A loop rich in exposed backbone groups poses a chemical problem: a binder has to displace water from polar atoms while also fitting the greasy side chains between them. This site on a TonB-dependent receptor from Pseudomonadota adds opposite charges, with an arginine in the loop and a glutamate on a nearby strand.

Target: MRAQSHASLHDFTVDIAFFSGGEQYATQSYTLRASTWFSAEQQALQMSINSVYDNPRIPDLSRSATVRSV

Starting antibody Fv: VH: QVQLQESGAGLVKPSETLSLTCGVAGGSIGLVIDSWIRQPPGKGLEWIGEIYSSGYTNYNPSLKSRVTISVDTSKSQFSLKLSSVTAADTAVYYCARIDLRRPTGLALEYWGQGTLVTVSS VL: DIQMTQSPSILSASVGDRVTITCRASQSIRIYLAWYQQKPGKAPTLVIYDATNLHSGVPSRFSGTESGTEFTLTISSLQPDDFATYYCQQVYSTSVTFGQGTKLEIK

Folding the sequences together gives this model.
Amino acid sequence: MRAQSHASLHDFTVDIAFFSGGEQYATQSYTLRASTWFSAEQQALQMSINSVYDNPRIPDLSRSATVRSV
Amino acid sequence: QVQLQESGAGLVKPSETLSLTCGVAGGSIGLVIDSWIRQPPGKGLEWIGEIYSSGYTNYNPSLKSRVTISVDTSKSQFSLKLSSVTAADTAVYYCARIDLRRPTGLALEYWGQGTLVTVSS
Amino acid sequence: DIQMTQSPSILSASVGDRVTITCRASQSIRIYLAWYQQKPGKAPTLVIYDATNLHSGVPSRFSGTESGTEFTLTISSLQPDDFATYYCQQVYSTSVTFGQGTKLEIK
Repeated sequence: MRAQSHASLHDFTVDIAFFSGGEQYATQSYTLRASTWFSAEQQALQMSINSVYDNPRIPDLSRSATVRSV
Repeated sequence: QVQLQESGAGLVKPSETLSLTCGVAGGSIGLVIDSWIRQPPGKGLEWIGEIYSSGYTNYNPSLKSRVTISVDTSKSQFSLKLSSVTAADTAVYYCARIDLRRPTGLALEYWGQGTLVTVSS
Repeated sequence: DIQMTQSPSILSASVGDRVTITCRASQSIRIYLAWYQQKPGKAPTLVIYDATNLHSGVPSRFSGTESGTEFTLTISSLQPDDFATYYCQQVYSTSVTFGQGTKLEIK
């Protein structure tokens, strides 16, 4: 049996901070719709792979997410 | 605001080492990449290499065996040594800086004025 | 190494002309391309970063485009101050490379 559920969607703003060796050099913000803050975080992290700040020459690149509800 | 200035000997004998220093005024501490670029008279730009504020270096593969770039953070300076020079190394030498926090990304936003180094007997 | 092939080598044009300079990368560099202007006896100056973004203080007649591995610099209405040599640069790999340059001359 296939059940189709439609979870309520909410607006989130997710800030992705980009770091080099533990020092922040940029932030990319995403506004998106998701059912949960966790889903919003995962979507933004996935989108951040294509950010201009994800550059292969940045040494020790890391990122972190901060989720804000609208 | 950020100012770079090359200094060093303008005449170098063949087989000796070319040595230049770039002084940086008004720049950020950390998250910078400092570069050397050269231009033979009437020719195009050639990237020599770069040094990160962490001390990591990347060199042009065609020059790698002869190039050393170093940084002295206490003096706000970085330097170039090019060993075993020939007439082919005669060029205007530029220093340049990338500041990762600037919106310009990895583009060379800040340049020195350039200094001519002639390799001649 | 990523080769940057710039064309034409020399471009003759008149004030008021629309000119386009092309730079092609030998492999994908995404958007990590810069354009520089150099006048005789002077250091290069940044014109475009990240393929399409105008550097601060650069006149709006300058623009950049990106399509795959092809990049262009366009000047919509050439002014006397724009006669110079232009270089593209890929800043994607740890072995940074410049194009060979385009000399933009008065016709």

All structures and binding effects here come from computation, not experiment. Binder residues are marked HC (heavy chain) or LC (light chain), and unmarked residues are the target's. Numbering is sequential along each chain.

## Variant 1

Q: HC Tyr52 hydrogen-bonds to the Arg57 backbone and rests on Pro59, while HC Arg101 pairs with Glu23 and lies against Tyr25. What does HC p.Tyr52Asn + HC p.Arg101Lys do?

A: Predicted affinity decreases, so the start remains the running best. No reliable pose emerges to explain why.

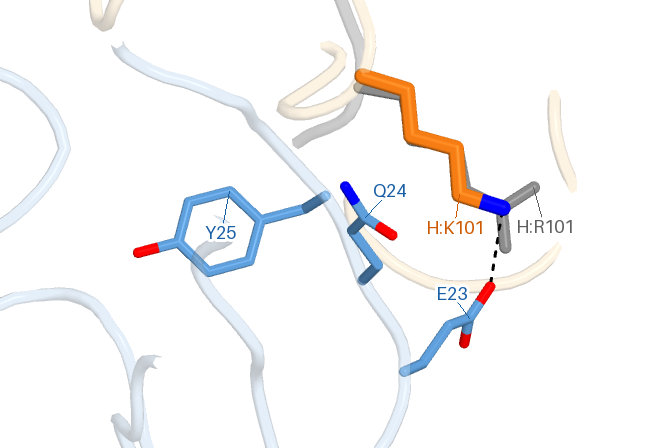
HC p.Arg101Lys near Glu23 and Tyr25, with the old side chain gray, the new one orange and target residues blue. These views use one predicted model apiece and draw its polar contacts as dashes; the text counts only contacts that most of the models share.

## Variant 2

Q: LC Arg30 hydrogen-bonds to the Asn50 and Asp54 backbone, and LC Ser93 grazes Arg57. How does LC p.Arg30Tyr + LC p.Ser93Phe fare?

A: It is predicted to bind more weakly. The pose is uncertain, though lost bonds or added bulk could be responsible.

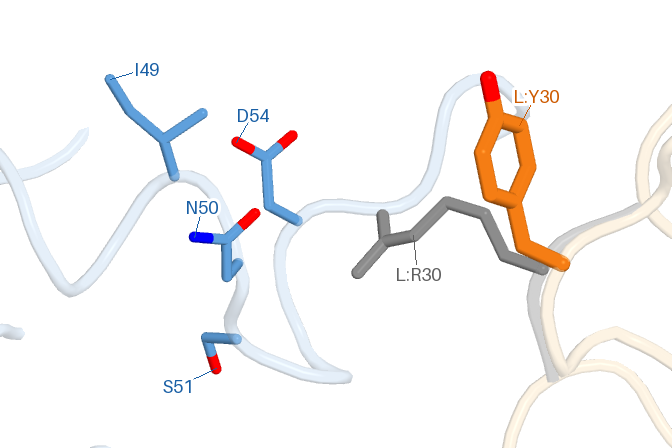
LC p.Arg30Tyr, overlaid on the earlier pose near Asn50 and Asp54.

## Variant 3

Q: What if HC p.Arg101Asp reverses the charge that meets Glu23 and Tyr25?

A: Predicted affinity increases, making this the running best. HC Asp101 forms a backbone hydrogen bond with Tyr53. Elsewhere, LC Arg30 and LC Tyr32 lose hydrogen bonds, while packing grows on Asp54, Pro56 and Pro59. The benefit may lie in this resettling more than in the charge.

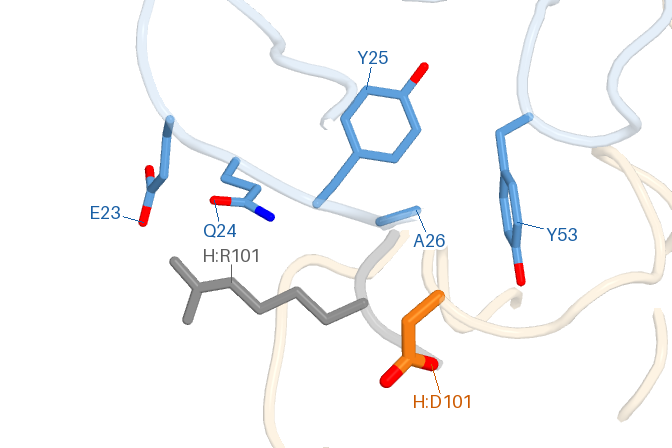
HC p.Arg101Asp near Glu23, Tyr25 and Tyr53.

## Variant 4

Q: HC Asp101 now bonds to Tyr53, and LC Arg30 only brushes Ile49. What follows from HC p.Asp101Thr + LC p.Arg30Ile?

A: Predicted affinity decreases sharply. Without a dependable pose, the cause stays unclear.

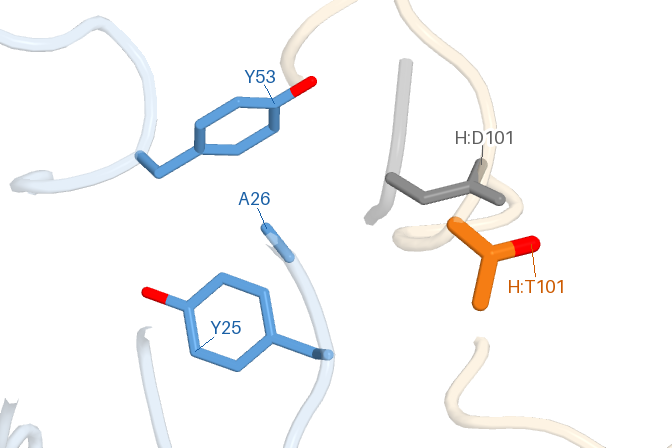
HC p.Asp101Thr beside Tyr25 and Tyr53.

## Variant 5

Q: HC Gly105 skims Val52, LC Ser93 makes a backbone hydrogen bond with Arg57, and LC Val96 packs against that arginine. What about HC p.Gly105Leu + LC p.Ser93Tyr + LC p.Val96Tyr?

A: The variant is far inferior by the score and cannot be placed confidently. Every replacement adds bulk, which suggests crowding.

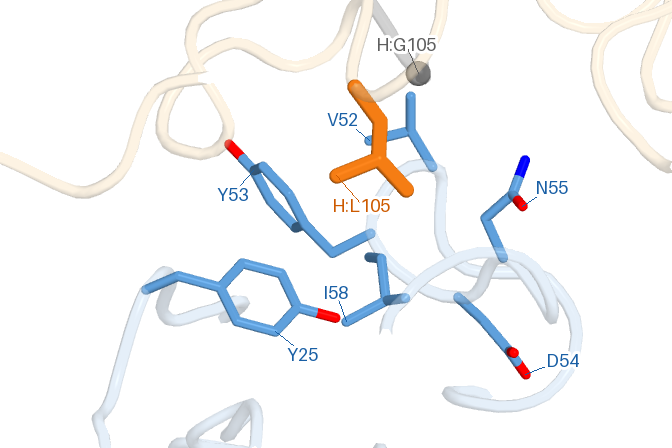
HC p.Gly105Leu, overlaid on the earlier pose near Val52 and Asn55.

## Variant 6

Q: How does LC p.Val96Trp alone, at that contact with Arg57, compare with the running best?

A: It is predicted to weaken binding greatly. No pose is convincing, but the space beside Arg57 probably cannot hold a large ring.

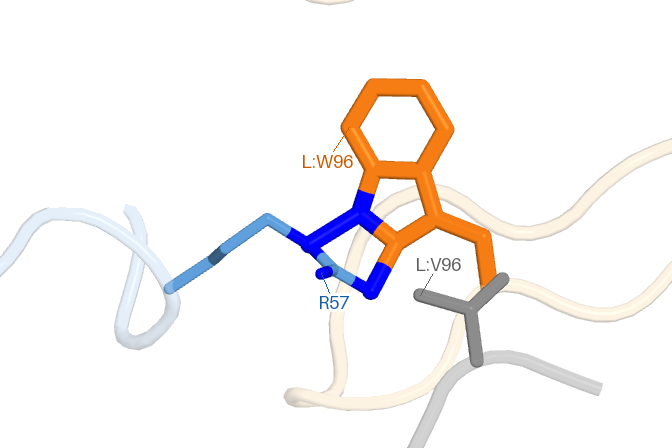
LC p.Val96Trp beside Arg57.

## Variant 7

Q: LC Tyr92 lies against Pro56. What happens when LC p.Tyr92Phe removes its hydroxyl?

A: Predicted affinity is essentially unchanged, and tyrosine stays. Phenylalanine also covers Pro56, so the ring seems sufficient.

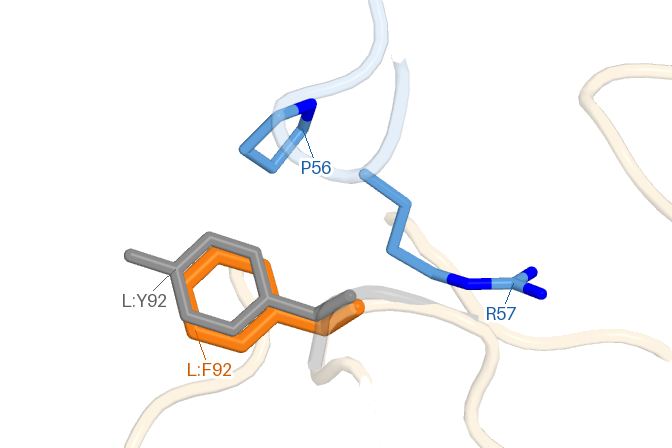
LC p.Tyr92Phe near Pro56 and Arg57.

## Variant 8

Q: LC Ile31 has no steady target contact in the running best. Does LC p.Ile31Val matter?

A: The two are about level by the score, and isoleucine is kept. Valine makes no lasting contact either, which likely explains the tie.

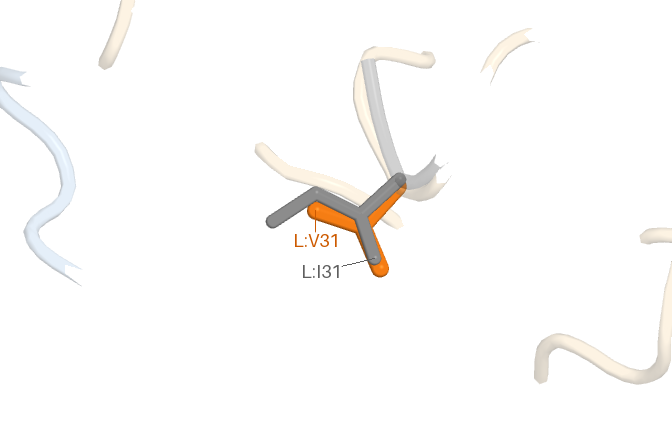
LC p.Ile31Val, with no target residue close enough to draw.

## Variant 9

Q: HC Ile33 lacks a stable partner on the target, and HC Tyr56 rests on Pro59. What does HC p.Ile33Glu + HC p.Tyr56Thr do?

A: The pair is predicted to strengthen binding and becomes the running best. HC Glu33 forms a salt bridge with Arg57, joining HC Glu50, while HC Thr56 still meets Pro59. A backbone bond to Arg57 passes from LC Ser93 to LC Val91. The added charge pair is a plausible cause, although neither replacement is tested alone.

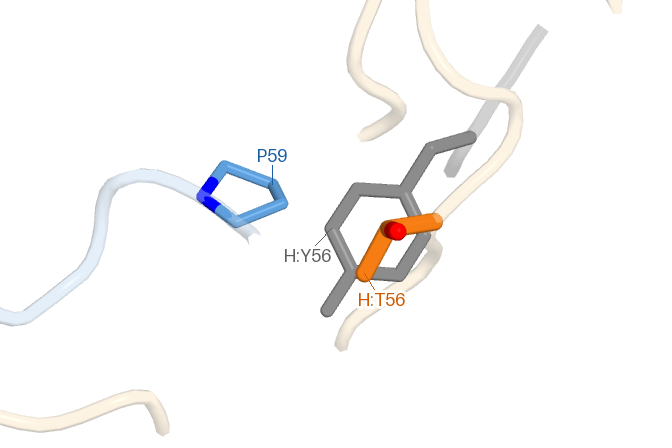
HC p.Tyr56Thr beside Pro59.

## Variant 10

Q: With HC Thr56 on Pro59 and HC Asp101 bonded to Tyr53, how does HC p.Thr56Ser + HC p.Asp101Arg fare?

A: It is predicted to bind more weakly. Serine keeps the Pro59 contact, and arginine regains Glu23 and Tyr25 and bonds to the Gln24 backbone. However, HC Leu100 leaves Tyr25 and LC Tyr32 leaves Pro56, which may offset those gains.

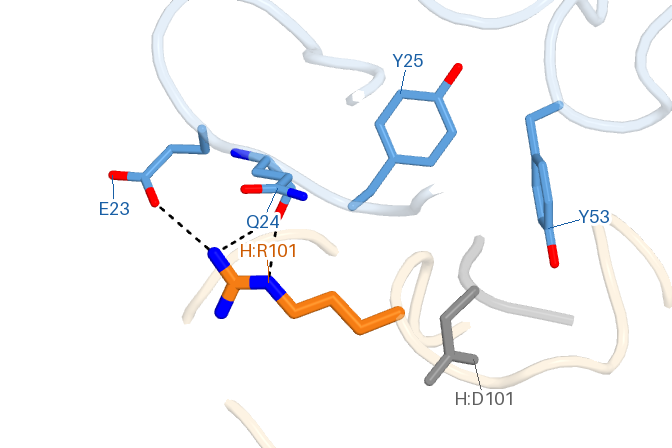
HC p.Asp101Arg near Glu23, Gln24 and Tyr25.

## Variant 11

Q: LC Tyr32 hydrogen-bonds to the Asp54 backbone and packs against Asn55 and Pro56. What is the effect of LC p.Tyr32Phe?

A: Predicted affinity decreases. Phenylalanine packs against the same residues but lacks the hydrogen bond, so the hydroxyl appears useful in this setting.

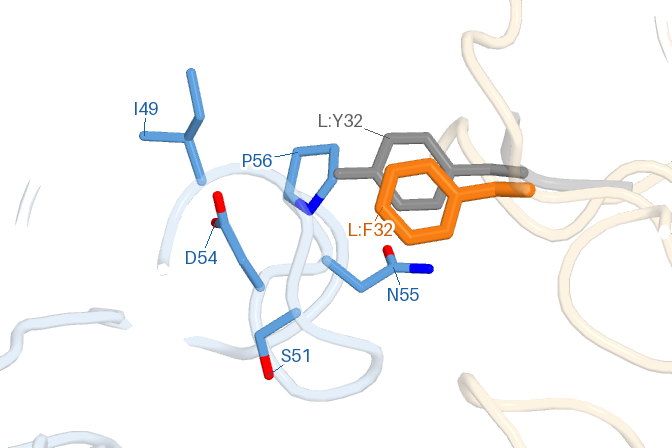
LC p.Tyr32Phe near Asp54, Asn55 and Pro56.

## Variant 12

Q: HC Ser54 grazes Pro59, and HC Asp101 holds its backbone bond to Tyr53. What comes of HC p.Ser54Lys + HC p.Asp101Pro?

A: Predicted affinity decreases steeply. Lysine gains a salt bridge with Glu23, but proline merely brushes Tyr25 and the Tyr53 bond disappears. Being rigid and lacking an amide hydrogen, proline may distort this binder loop.

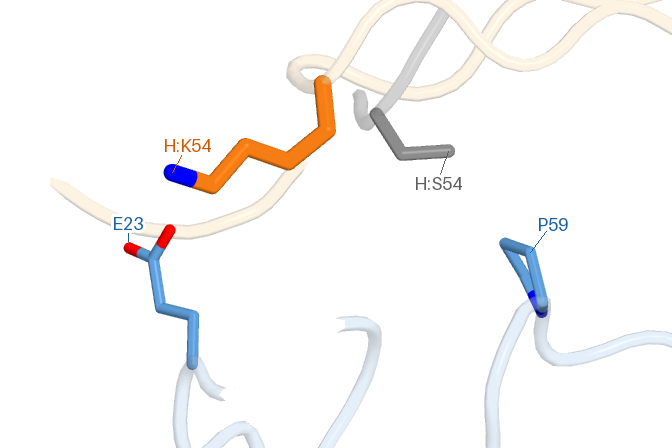
HC p.Ser54Lys near Glu23 and Pro59.

## Variant 13

Q: LC Ser93 now scarcely reaches Arg57. Does LC p.Ser93Gln change anything?

A: Predicted binding holds about steady, and serine stays. LC Gln93 gains a backbone bond to Arg57 as LC Val91 loses one, apparently an even trade.

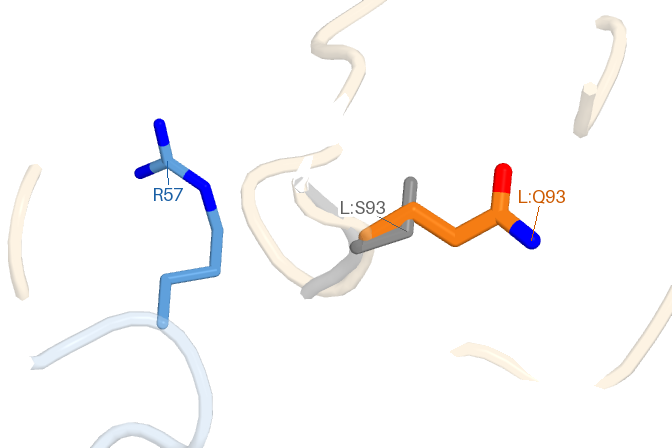
LC p.Ser93Gln beside Arg57.

## Variant 14

Q: HC Arg102 skims Tyr53, HC Leu106 nestles against Asn55, Arg57 and Ile58, and LC Tyr32 engages Asp54 through Pro56. What about HC p.Arg102Trp + HC p.Leu106Phe + LC p.Tyr32Phe?

A: This set is inferior by the score. Tryptophan finds no steady partner, HC Phe106 loses Arg57, and LC Phe32 sits on Val52 and Asn55. The bond from HC Asp101 to Tyr53 also goes, so several losses may contribute.

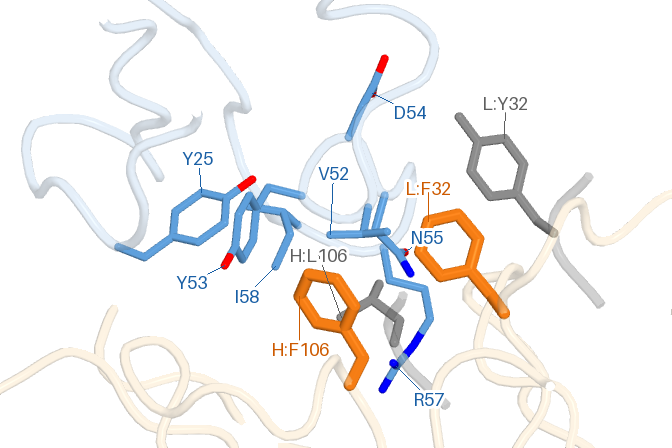
HC p.Leu106Phe + LC p.Tyr32Phe near Val52, Asn55, Arg57 and Ile58.

## Variant 15

Q: HC Leu31 packs against Glu23 and Tyr25. LC Arg30 lightly touches Ile49 and Asn50, as LC Asp50 does Ser51 and Val52. How does HC p.Leu31His + LC p.Arg30Ser + LC p.Asp50Phe compare?

A: It is predicted to bind far more weakly. There is no trustworthy pose, and no single replacement can be blamed.

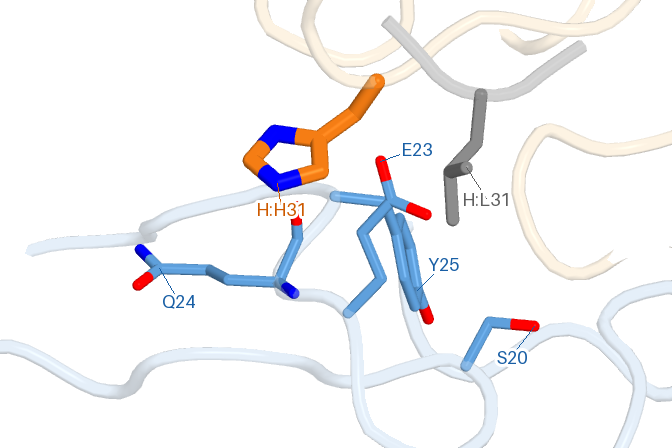
HC p.Leu31His near Glu23 and Tyr25.

## Variant 16

Q: What if LC p.Tyr32Trp enlarges the ring that meets Asp54, Asn55 and Pro56?

A: The replacement is predicted to weaken binding. Tryptophan keeps both the packing and the Asp54 backbone bond, so the contacts do not explain the loss.

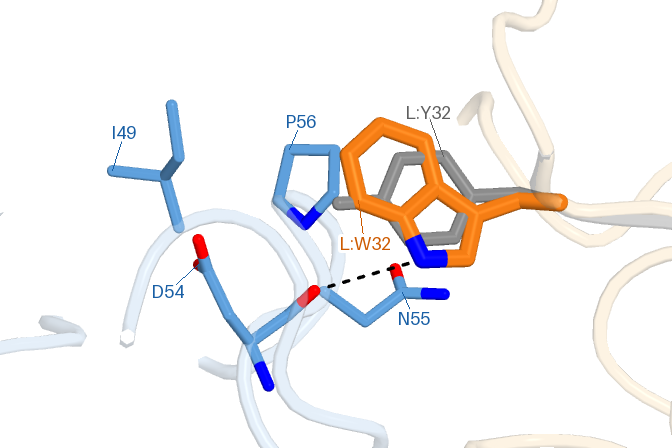
LC p.Tyr32Trp near Asp54, Asn55 and Pro56.

## Variant 17

Q: HC Gly30 has no steady contact, HC Asp101 bonds to Tyr53, and LC Tyr32 engages Asp54 through Pro56. What does HC p.Gly30Ser + HC p.Asp101Arg + LC p.Tyr32Phe do?

A: It is predicted to bind more tightly and becomes the running best. HC Ser30 just reaches Glu23, HC Arg101 grazes Tyr25, and LC Phe32 packs against Val52 and Asn55. LC Arg30 now hydrogen-bonds to the backbone of Asn50, Ser51 and Asp54. Two of these replacements also occur in inferior variants, so their effects probably depend on context.

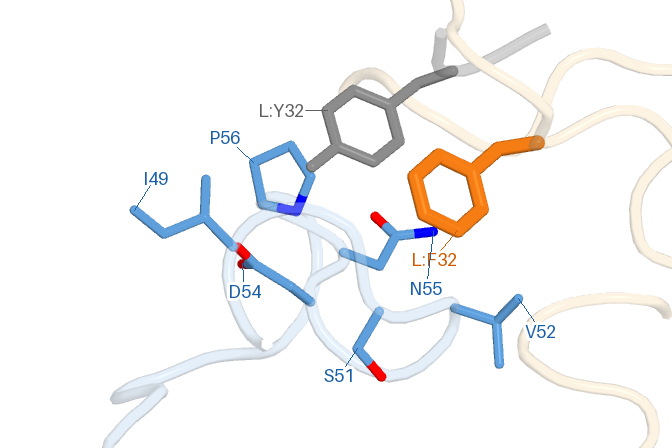
LC p.Tyr32Phe near Val52, Asp54 and Asn55.

## What this target wants

Variant 17 is the overall best, far superior to the start by the score. It carries HC p.Gly30Ser + HC p.Ile33Glu + HC p.Tyr56Thr + LC p.Tyr32Phe, with HC Arg101 restored, and its interface is modelled with confidence.

Final design: VH: QVQLQESGAGLVKPSETLSLTCGVAGGSISLVEDSWIRQPPGKGLEWIGEIYSSGTTNYNPSLKSRVTISVDTSKSQFSLKLSSVTAADTAVYYCARIDLRRPTGLALEYWGQGTLVTVSS VL: DIQMTQSPSILSASVGDRVTITCRASQSIRIFLAWYQQKPGKAPTLVIYDATNLHSGVPSRFSGTESGTEFTLTISSLQPDDFATYYCQQVYSTSVTFGQGTKLEIK

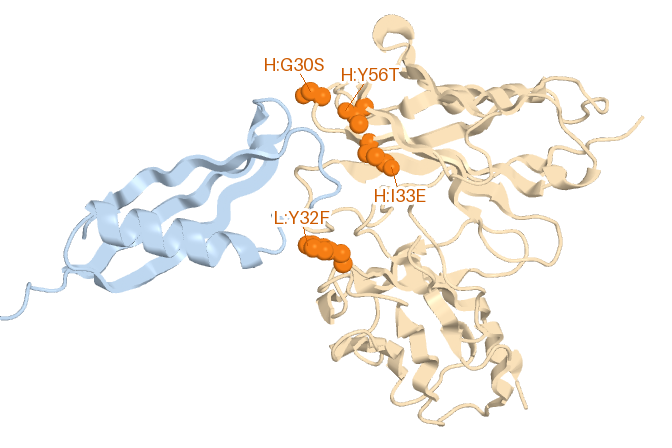
The final complex, with the target pale blue, the binder pale orange and side chains that differ from the start as orange spheres.

The predictions favor surrounding Arg57 with carboxylates at HC Glu33 and HC Glu50, aliphatic side chains at HC Leu106 and LC Val96, and a backbone bond from LC Val91. Nonpolar surfaces cover its neighbors: a ring at LC 92 for Pro56, and HC Tyr52 and HC Thr56 for Pro59. HC Leu31 and HC Leu100 pack against Tyr25.

Along the target's exposed backbone, the favored arrangement has LC Arg30 donating hydrogen bonds beside a single ring at LC 32. The choice of tyrosine or phenylalanine there, like that of aspartate or arginine at HC 101, appears to depend on the accompanying replacements.

The predictions disfavor large rings at LC 96 and tryptophan at LC 32. They also argue against replacing LC Arg30 or putting proline at HC 101, though only on evidence from combined replacements. A salt bridge to Glu23 does not ensure higher predicted affinity, and the best design has none.